Mutating a nanobody against a putative quinol monooxygenase

The target is a putative quinol monooxygenase from Plasticicumulans sp.

Target sequence: MLTVIARIEARPEFAACLKQAMLALLAPTRAEPGCLAYELLESSDDPALIFFHERWADRDALEAHWQSAHLLAYRDATKGWIDRRELTVLRPVEP

Starting nanobody, numbered sequentially along the chain: QVQLVESGGGSVQAGGSLRLSCVASGDTLSGYIMGWFRQAPGKEREGVAALDVSEGKTYYADSVKGRFTVSLDNAKNTVYLQMNSLKPEDTALYYCAAFRFLITDGLYILTGNYWGQGTQVTVSA

Computed backbone of the complex, before any changes:
Amino acid sequence: MLTVIARIEARPEFAACLKQAMLALLAPTRAEPGCLAYELLESSDDPALIFFHERWADRDALEAHWQSAHLLAYRDATKGWIDRRELTVLRPVEP
Amino acid sequence: QVQLVESGGGSVQAGGSLRLSCVASGDTLSGYIMGWFRQAPGKEREGVAALDVSEGKTYYADSVKGRFTVSLDNAKNTVYLQMNSLKPEDTALYYCAAFRFLITDGLYILTGNYWGQGTQVTVSA
Repeated sequence: MLTVIARIEARPEFAACLKQAMLALLAPTRAEPGCLAYELLESSDDPALIFFHERWADRDALEAHWQSAHLLAYRDATKGWIDRRELTVLRPVEP
Repeated sequence: QVQLVESGGGSVQAGGSLRLSCVASGDTLSGYIMGWFRQAPGKEREGVAALDVSEGKTYYADSVKGRFTVSLDNAKNTVYLQMNSLKPEDTALYYCAAFRFLITDGLYILTGNYWGQGTQVTVSA
């Protein structure tokens, strides 16, 4: 099982339209094989600081997601509205 | 399927004005976000302005706020970018884009992502 945290710093003047495109990503992503959770979150202090918090069954499912038509369309639509993106792929710490 | 054709680019001296047009065909623009983007040589494409057609809301990059205005003529299915007080830094290839959203049962779905071929704007000092 993999956890993904995607940290997105929106250009503040485009944050509202960016979030519309981010909302449109939720339903098709949650329907993907191996998507266990997919949440869109924003900082309570900064509405231009936005996160995806994701859980994926395995690396194959995550890599299929990265090649999905809905994700690629989203990235193409939104790349001009984002200042910075940072993606971290995580696994549970085992005792 | 939507086709977008930009026009109105050209060369102008700093302080001048240009009006870009983006004629859309193949669909009405209800449910679209219309965007203007630009790309200068060696730089990434950046958003310049956007119009949420359904809500009538406009968005502008800070670098163009107060100088550029996006608008829609529904009768002509045309989006405009009025560019005033142009600076050499505004020199770029300008693209019109259309992003179609459907809202069903409270869910947002991006169903279309369309781009024009671009129109060149050159601002000389």

All structures and binding outcomes here are computational predictions, and none has been measured.

Here's what L110->Y does to the starting binder: it sharply lowers predicted affinity. L110, in CDR3, rests against target A73, and with tyrosine there the binder has no reliable pose. The larger, more polar ring may not fit against that helix. The starting sequence remains the incumbent, the best design so far.

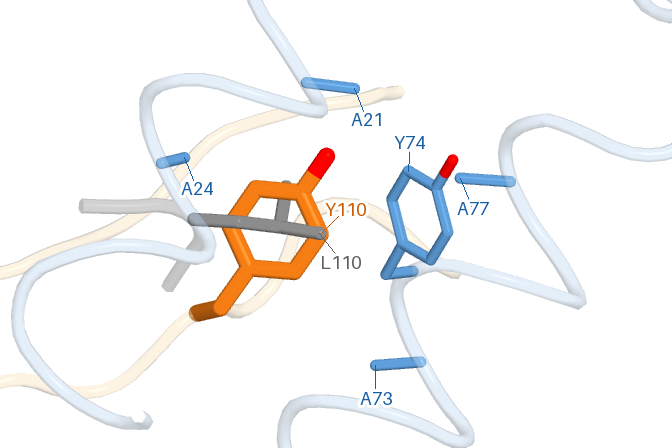
L110->Y overlaid on the earlier pose, with the old side chain gray, the new one orange, and target A21, A24, A73, Y74 and A77 blue. Each close-up shows one of several predicted models, with close polar atoms joined by dashes; the description keeps to bonds found in a majority of the models.

Relative to the incumbent, Y108->R greatly weakens the modelled association. The CDR3 tyrosine lies across target Q20, L23 and A24, while the arginine variant cannot be placed with confidence. The binder as it stands may depend on that ring's packing, so the tyrosine stays.

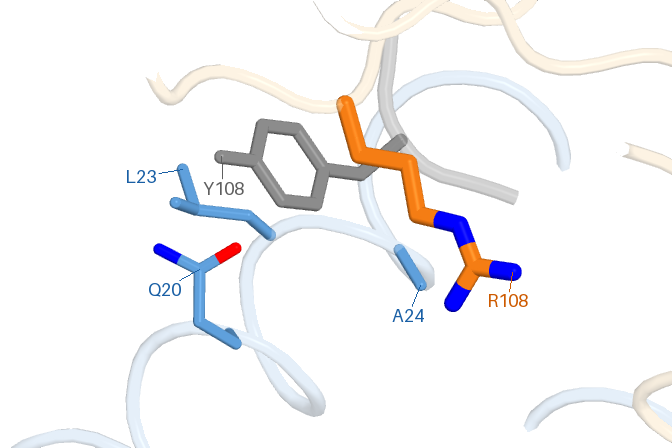
Y108->R beside target Q20, L23 and A24.

With F99->Y, the binder is predicted to fall far short of the incumbent. F99 in CDR3 sits against target A77 and W81, and adding a single hydroxyl leaves no convincing pose. A plausible reading is that this nonpolar patch is a poor place to bury a polar group.

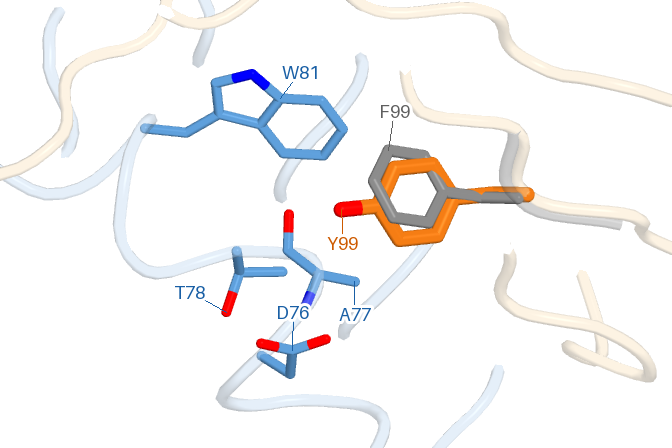
F99->Y overlaid on the earlier pose, near target D76, A77, T78 and W81.

The prediction for T58->A/L102->F is badly impaired binding. Neither T58 in CDR2 nor L102 in CDR3 touches the target consistently, yet the variant has no dependable pose. The contacts don't explain this, and both mutations are dropped.

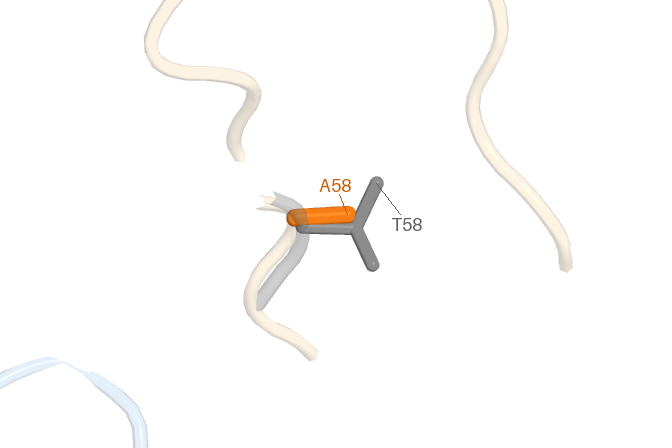
T58->A, with no target residue close enough to draw.

Here's what L107->D/I109->L does: it raises predicted affinity by a wide margin. Both mutations are in CDR3. Aspartate keeps the contact that L107 makes with target A27, while position 109 goes from grazing target A24 to packing against target P28. Elsewhere, binder Y108 gains a hydrogen bond to target Q20, and binder L110 loses its packing on target A73. The loop may be settling better along the helix, with aspartate suiting a partly exposed spot, but neither mutation can be credited alone. This design becomes the incumbent.

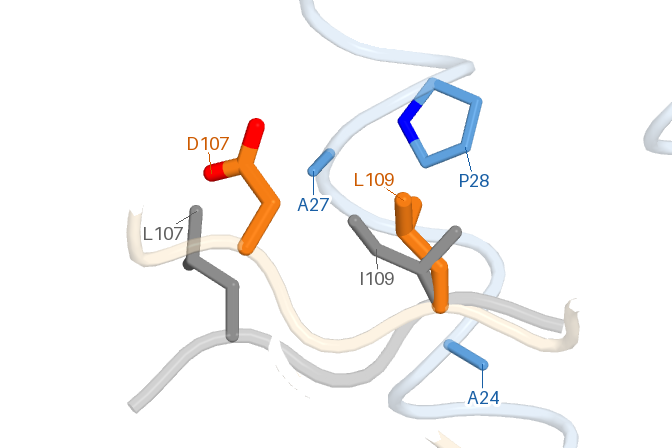
L107->D/I109->L beside target A24, A27 and P28.

Compared with that incumbent, D52->M strengthens the computed association. The CDR2 aspartate hydrogen-bonds to target Q20, whereas methionine lies against target A16 and C17. Binder I33 also picks up a contact with target W81. Covering small nonpolar residues with a flexible, greasy chain seems to be worth more here than the hydrogen bond, and M52 is carried forward.

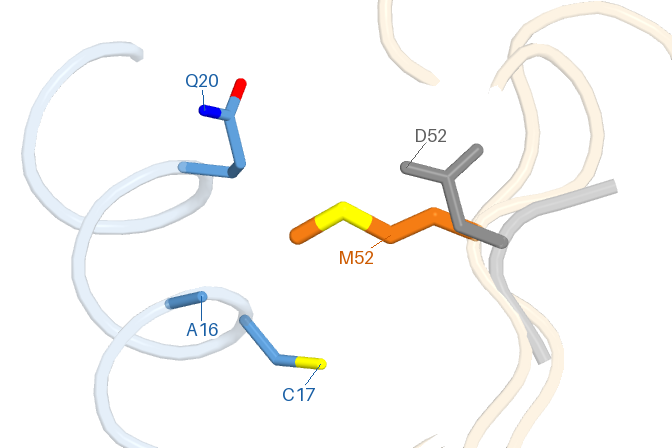
D52->M beside target A16, C17 and Q20.

With N113->Y, the binder is expected to perform much like the incumbent. This CDR3 asparagine hydrogen-bonds to target D76 and the backbone of target A73, and tyrosine packs against the same two residues instead. The exchange of polar bonds for surface contact appears to be about even, so N113 stays.

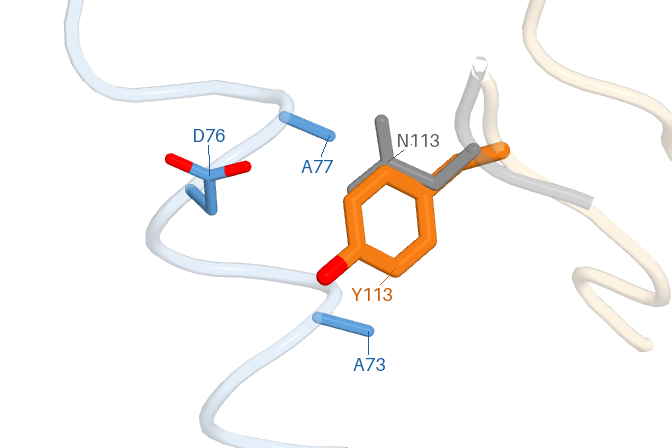
N113->Y beside target A73, D76 and A77.

The computed result for I33->M/F99->M/Y108->S is impaired binding. Methionine at 33, in CDR1, keeps the contacts with target C17, Q20 and W81, and methionine at 99 keeps those with target A77 and W81. Serine at 108 still meets target L23 and A24 but loses the hydrogen bond to target Q20. That is the visible loss, although a subtler change in fit at either methionine could also matter. The incumbent stands.

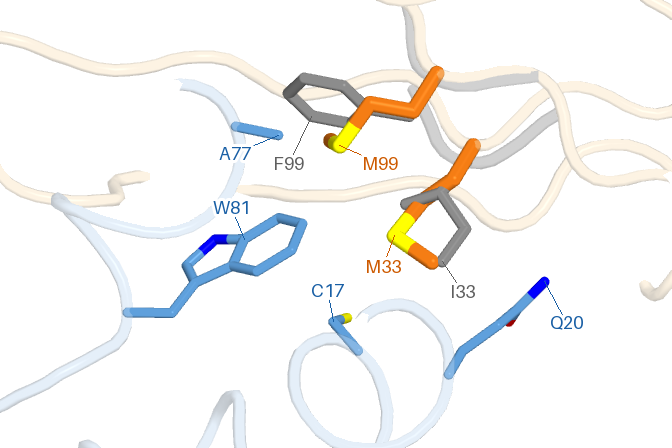
I33->M/F99->M beside target C17, Q20, A77 and W81.

Here's what N113->Q does: it leaves predicted affinity about where it is. The longer amide keeps the bond to the backbone of target A73, adds one to the backbone of target A77 and packs on that residue too. However, target D76 loses its hydrogen bonds to both binder position 113 and binder W115. The gains and losses seem to cancel, and the mutation is not kept.

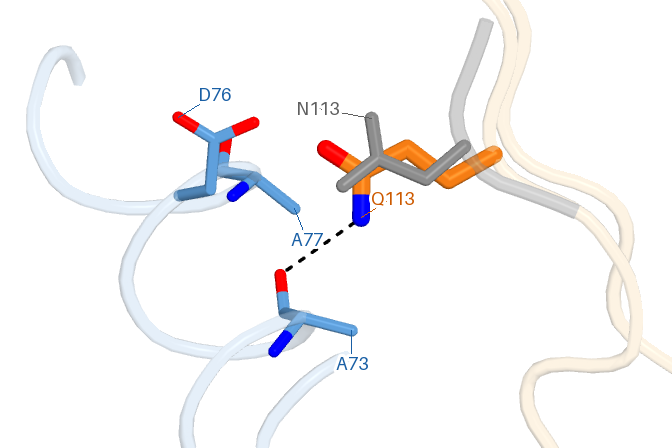
N113->Q beside target A73, D76 and A77.

Relative to the incumbent, M52->D/Y108->F/L109->T greatly weakens the predicted association, and no trustworthy pose emerges. The design removes the methionine covering target A16 and C17, takes the hydroxyl off the tyrosine that bonds to target Q20, and shortens the side chain resting on target P28. Undoing the favorable change at 52 probably contributes, but the three effects can't be separated.

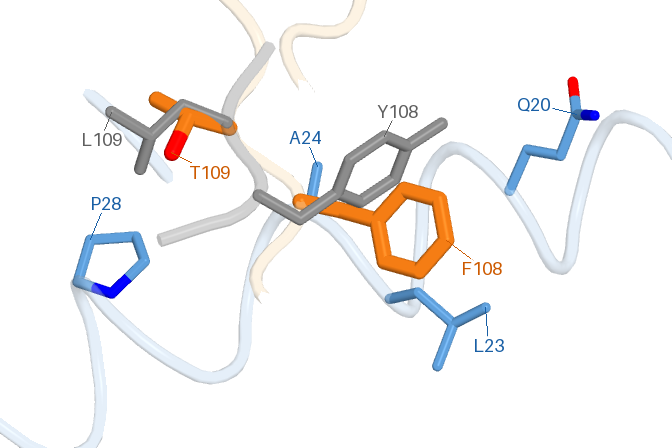
Y108->F/L109->T beside target Q20, L23, A24 and P28.

With F99->M/Y108->R/N113->V, the binder is predicted to outperform the incumbent. Methionine preserves the packing on target A77 and W81. Arginine keeps the hydrogen bond to target Q20 and lies along target Q20, L23 and A24. Valine trades the asparagine's hydrogen bonds for nonpolar contact with target A73 and A77, and binder W115 gains packing on target D76.

A compact hydrophobic residue is a reasonable match for two alanines, but the gain belongs to the set, and all three are carried forward. Notice that Y108->R alone does very poorly in the starting binder, and that F99->M also appears in a losing combination. The effect of a mutation can depend heavily on the rest of the sequence.

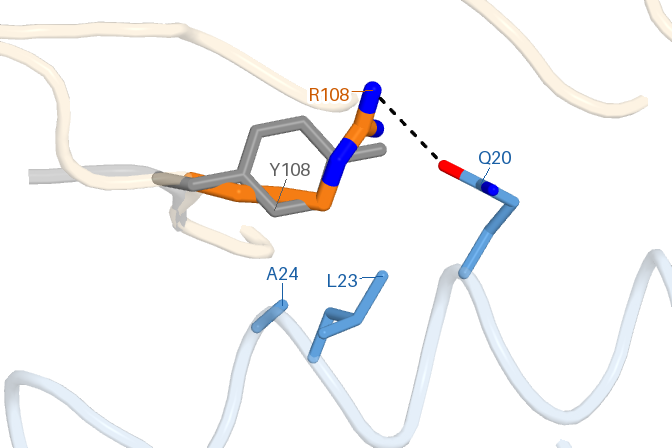
Y108->R beside target Q20, L23 and A24.

The prediction for R108->D/L110->T is severely impaired binding. Aspartate makes no lasting contact where arginine engages target Q20, L23 and A24. Position 110 goes from brushing target A24 and Y74 to brushing target A69. The disturbance also spreads: binder I33 loses target C17, binder F101 loses target Q20, and binder M52 shifts from target A16 to Q20. A short, charged side chain probably suits this largely nonpolar stretch poorly, though the threonine may share the blame.

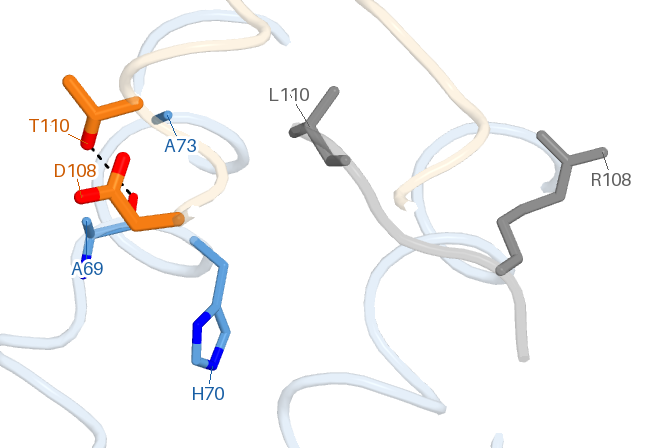
R108->D/L110->T, with the old binder overlaid on the new pose, near target A69, H70 and A73.

Here's what A50->S/Y59->R/L109->V does: it lowers predicted affinity steeply. In the incumbent's CDR2, A50 touches target F14 and Y59 covers target F14, A16 and C17, while binder L109 now only skims target A24, A27 and P28. The variant docks differently, with serine hydrogen-bonded to target Q67, arginine in salt bridges with target D60 and E63, and valine against target L87. Making CDR2 more polar probably costs it the hydrophobic patch around target F14. New salt bridges in a different pose are no evidence of a better design.

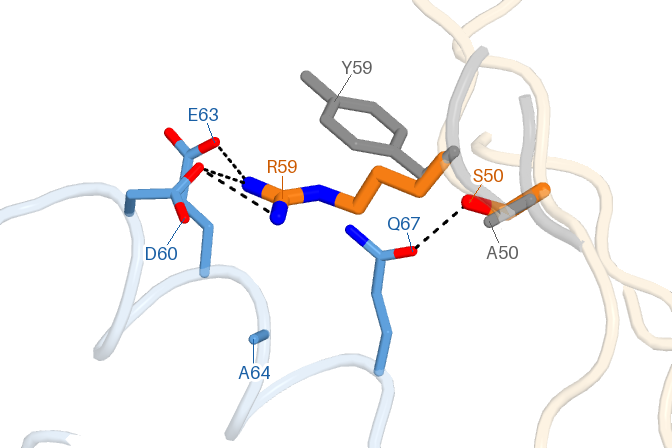
A50->S/Y59->R, with the old binder overlaid on the new pose, near target D60, E63, A64 and Q67.

Against the incumbent, M52->I/R108->F/V113->Y greatly weakens the modelled association. Isoleucine holds target C17 but no longer reaches target A16. Phenylalanine covers target Q20, L23 and A24 without the hydrogen bond. Tyrosine keeps target A73 and A77 and adds packing and a hydrogen bond at target D76, while binder W115 loses its packing there. Branching at 52 or bulk at 113 could be the trouble, but this design alone can't tell us.

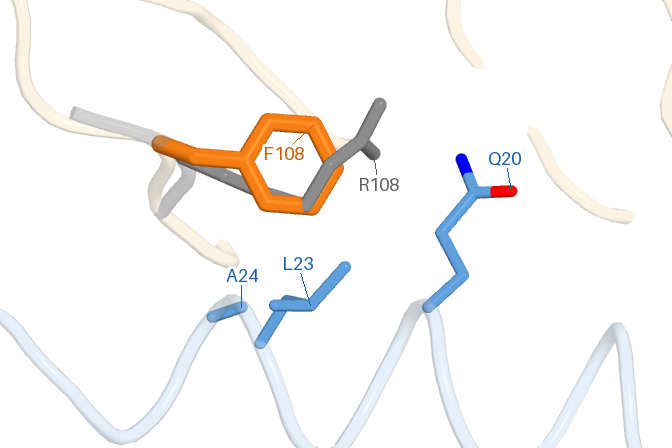
R108->F, from the triple mutant, beside target Q20, L23 and A24.

With R108->F alone, the binder is predicted to perform about like the incumbent, which stays in place. The ring keeps the packing on target Q20, L23 and A24, the hydrogen bond goes, and binder M52 gains contact with target Q20. That bond therefore looks dispensable here, and the preceding loss more likely involves M52->I, V113->Y or the way the mutations combine.

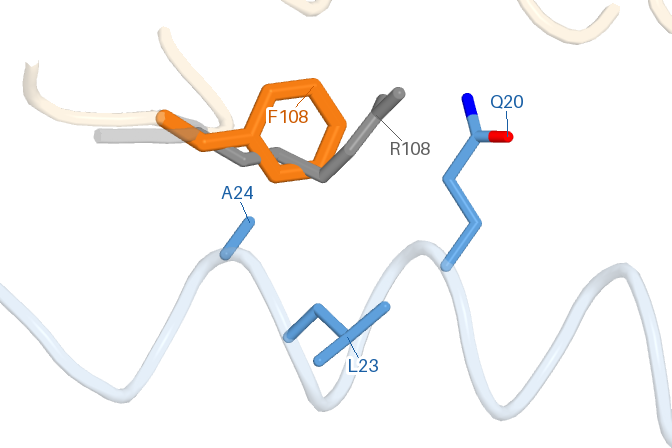
R108->F beside target Q20, L23 and A24.

The computed result for M99->R/R108->V/L109->V is heavily impaired binding, with no credible pose. The valines shorten the side chain lying along target Q20, L23 and A24 and its lightly engaged neighbor near target P28. Arginine brings a charge to the position facing target A77 and W81. Burying that charge is a likely problem, in line with F99->Y, though it is not tested alone.

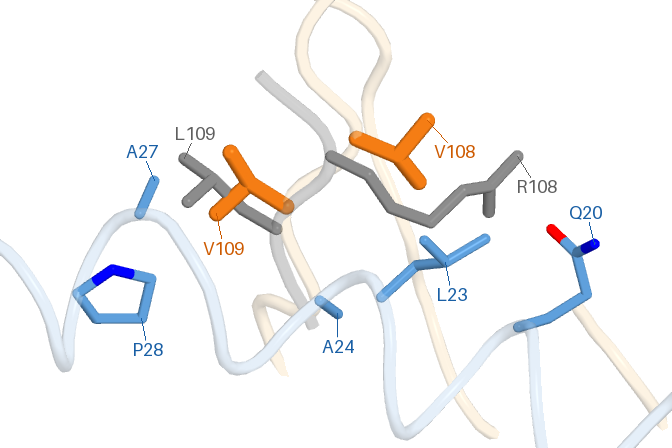
R108->V/L109->V overlaid on the earlier pose, near target Q20, L23, A24, A27 and P28.

Here's what R108->T does: it leaves predicted affinity essentially unchanged. Threonine gives up target Q20 but still packs against target L23 and A24, which seems to be enough in this background. The incumbent keeps its arginine.

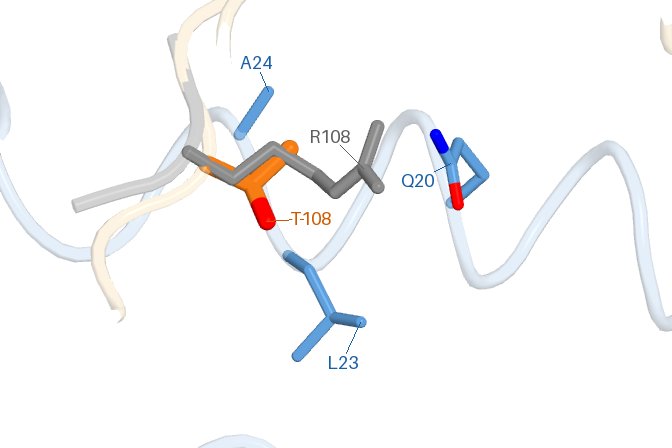
R108->T beside target Q20, L23 and A24.

The best design overall carries D52->M/F99->M/L107->D/Y108->R/I109->L/N113->V. It is predicted to bind far better than the starting nanobody, and its interface is modelled with confidence.

Final sequence: QVQLVESGGGSVQAGGSLRLSCVASGDTLSGYIMGWFRQAPGKEREGVAALMVSEGKTYYADSVKGRFTVSLDNAKNTVYLQMNSLKPEDTALYYCAAMRFLITDGDRLLTGVYWGQGTQVTVSA

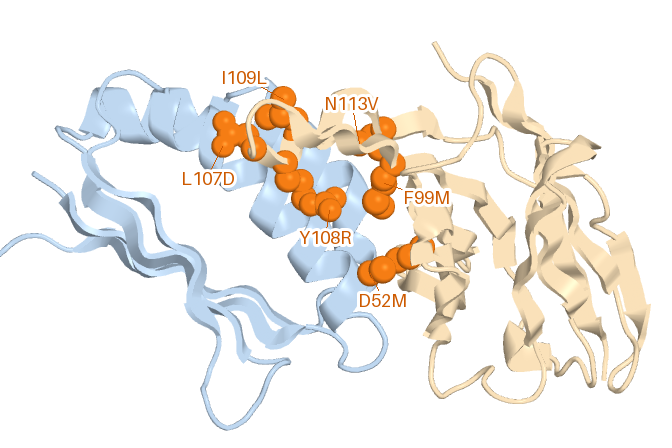
The whole final complex, with the target pale blue, the binder pale orange and the side chains that differ from the start as orange spheres.

The predictions favor a binder that covers the target's alanine-rich helices and nearby aromatics with mostly nonpolar side chains. In CDR2, that means A50, a flexible methionine at 52 and the Y59 ring over target F14, A16 and C17. In CDR3, it means methionine or phenylalanine at 99 against target A77 and W81. Valine at 113 serves in the best design, while asparagine, glutamine and tyrosine come out about equal in an earlier background. Position 108 does best when it keeps contact with target L23 and A24, as arginine, phenylalanine and threonine all do in the final background. Binder D107 and L109 are favored as a pair.

Positions unchanged from the start also carry the modelled interface. Binder I33 and F101 pack around target Q20. In the binder framework, F37 lies on target G80 and W81, the G47 backbone bonds to target R11 and G80, and R45 and W115 hold target D76 through a salt bridge and hydrogen bonds.

The predictions argue against tyrosine at binder positions 99 and 110, at least in the starting sequence. With less certainty, because the mutations come in groups, they also disfavor a charge at 99, an acid at 108 and more polar replacements at 50 and 59. Above all, they favor preserving nonpolar packing over collecting hydrogen bonds, and judging each mutation in the sequence that will carry it.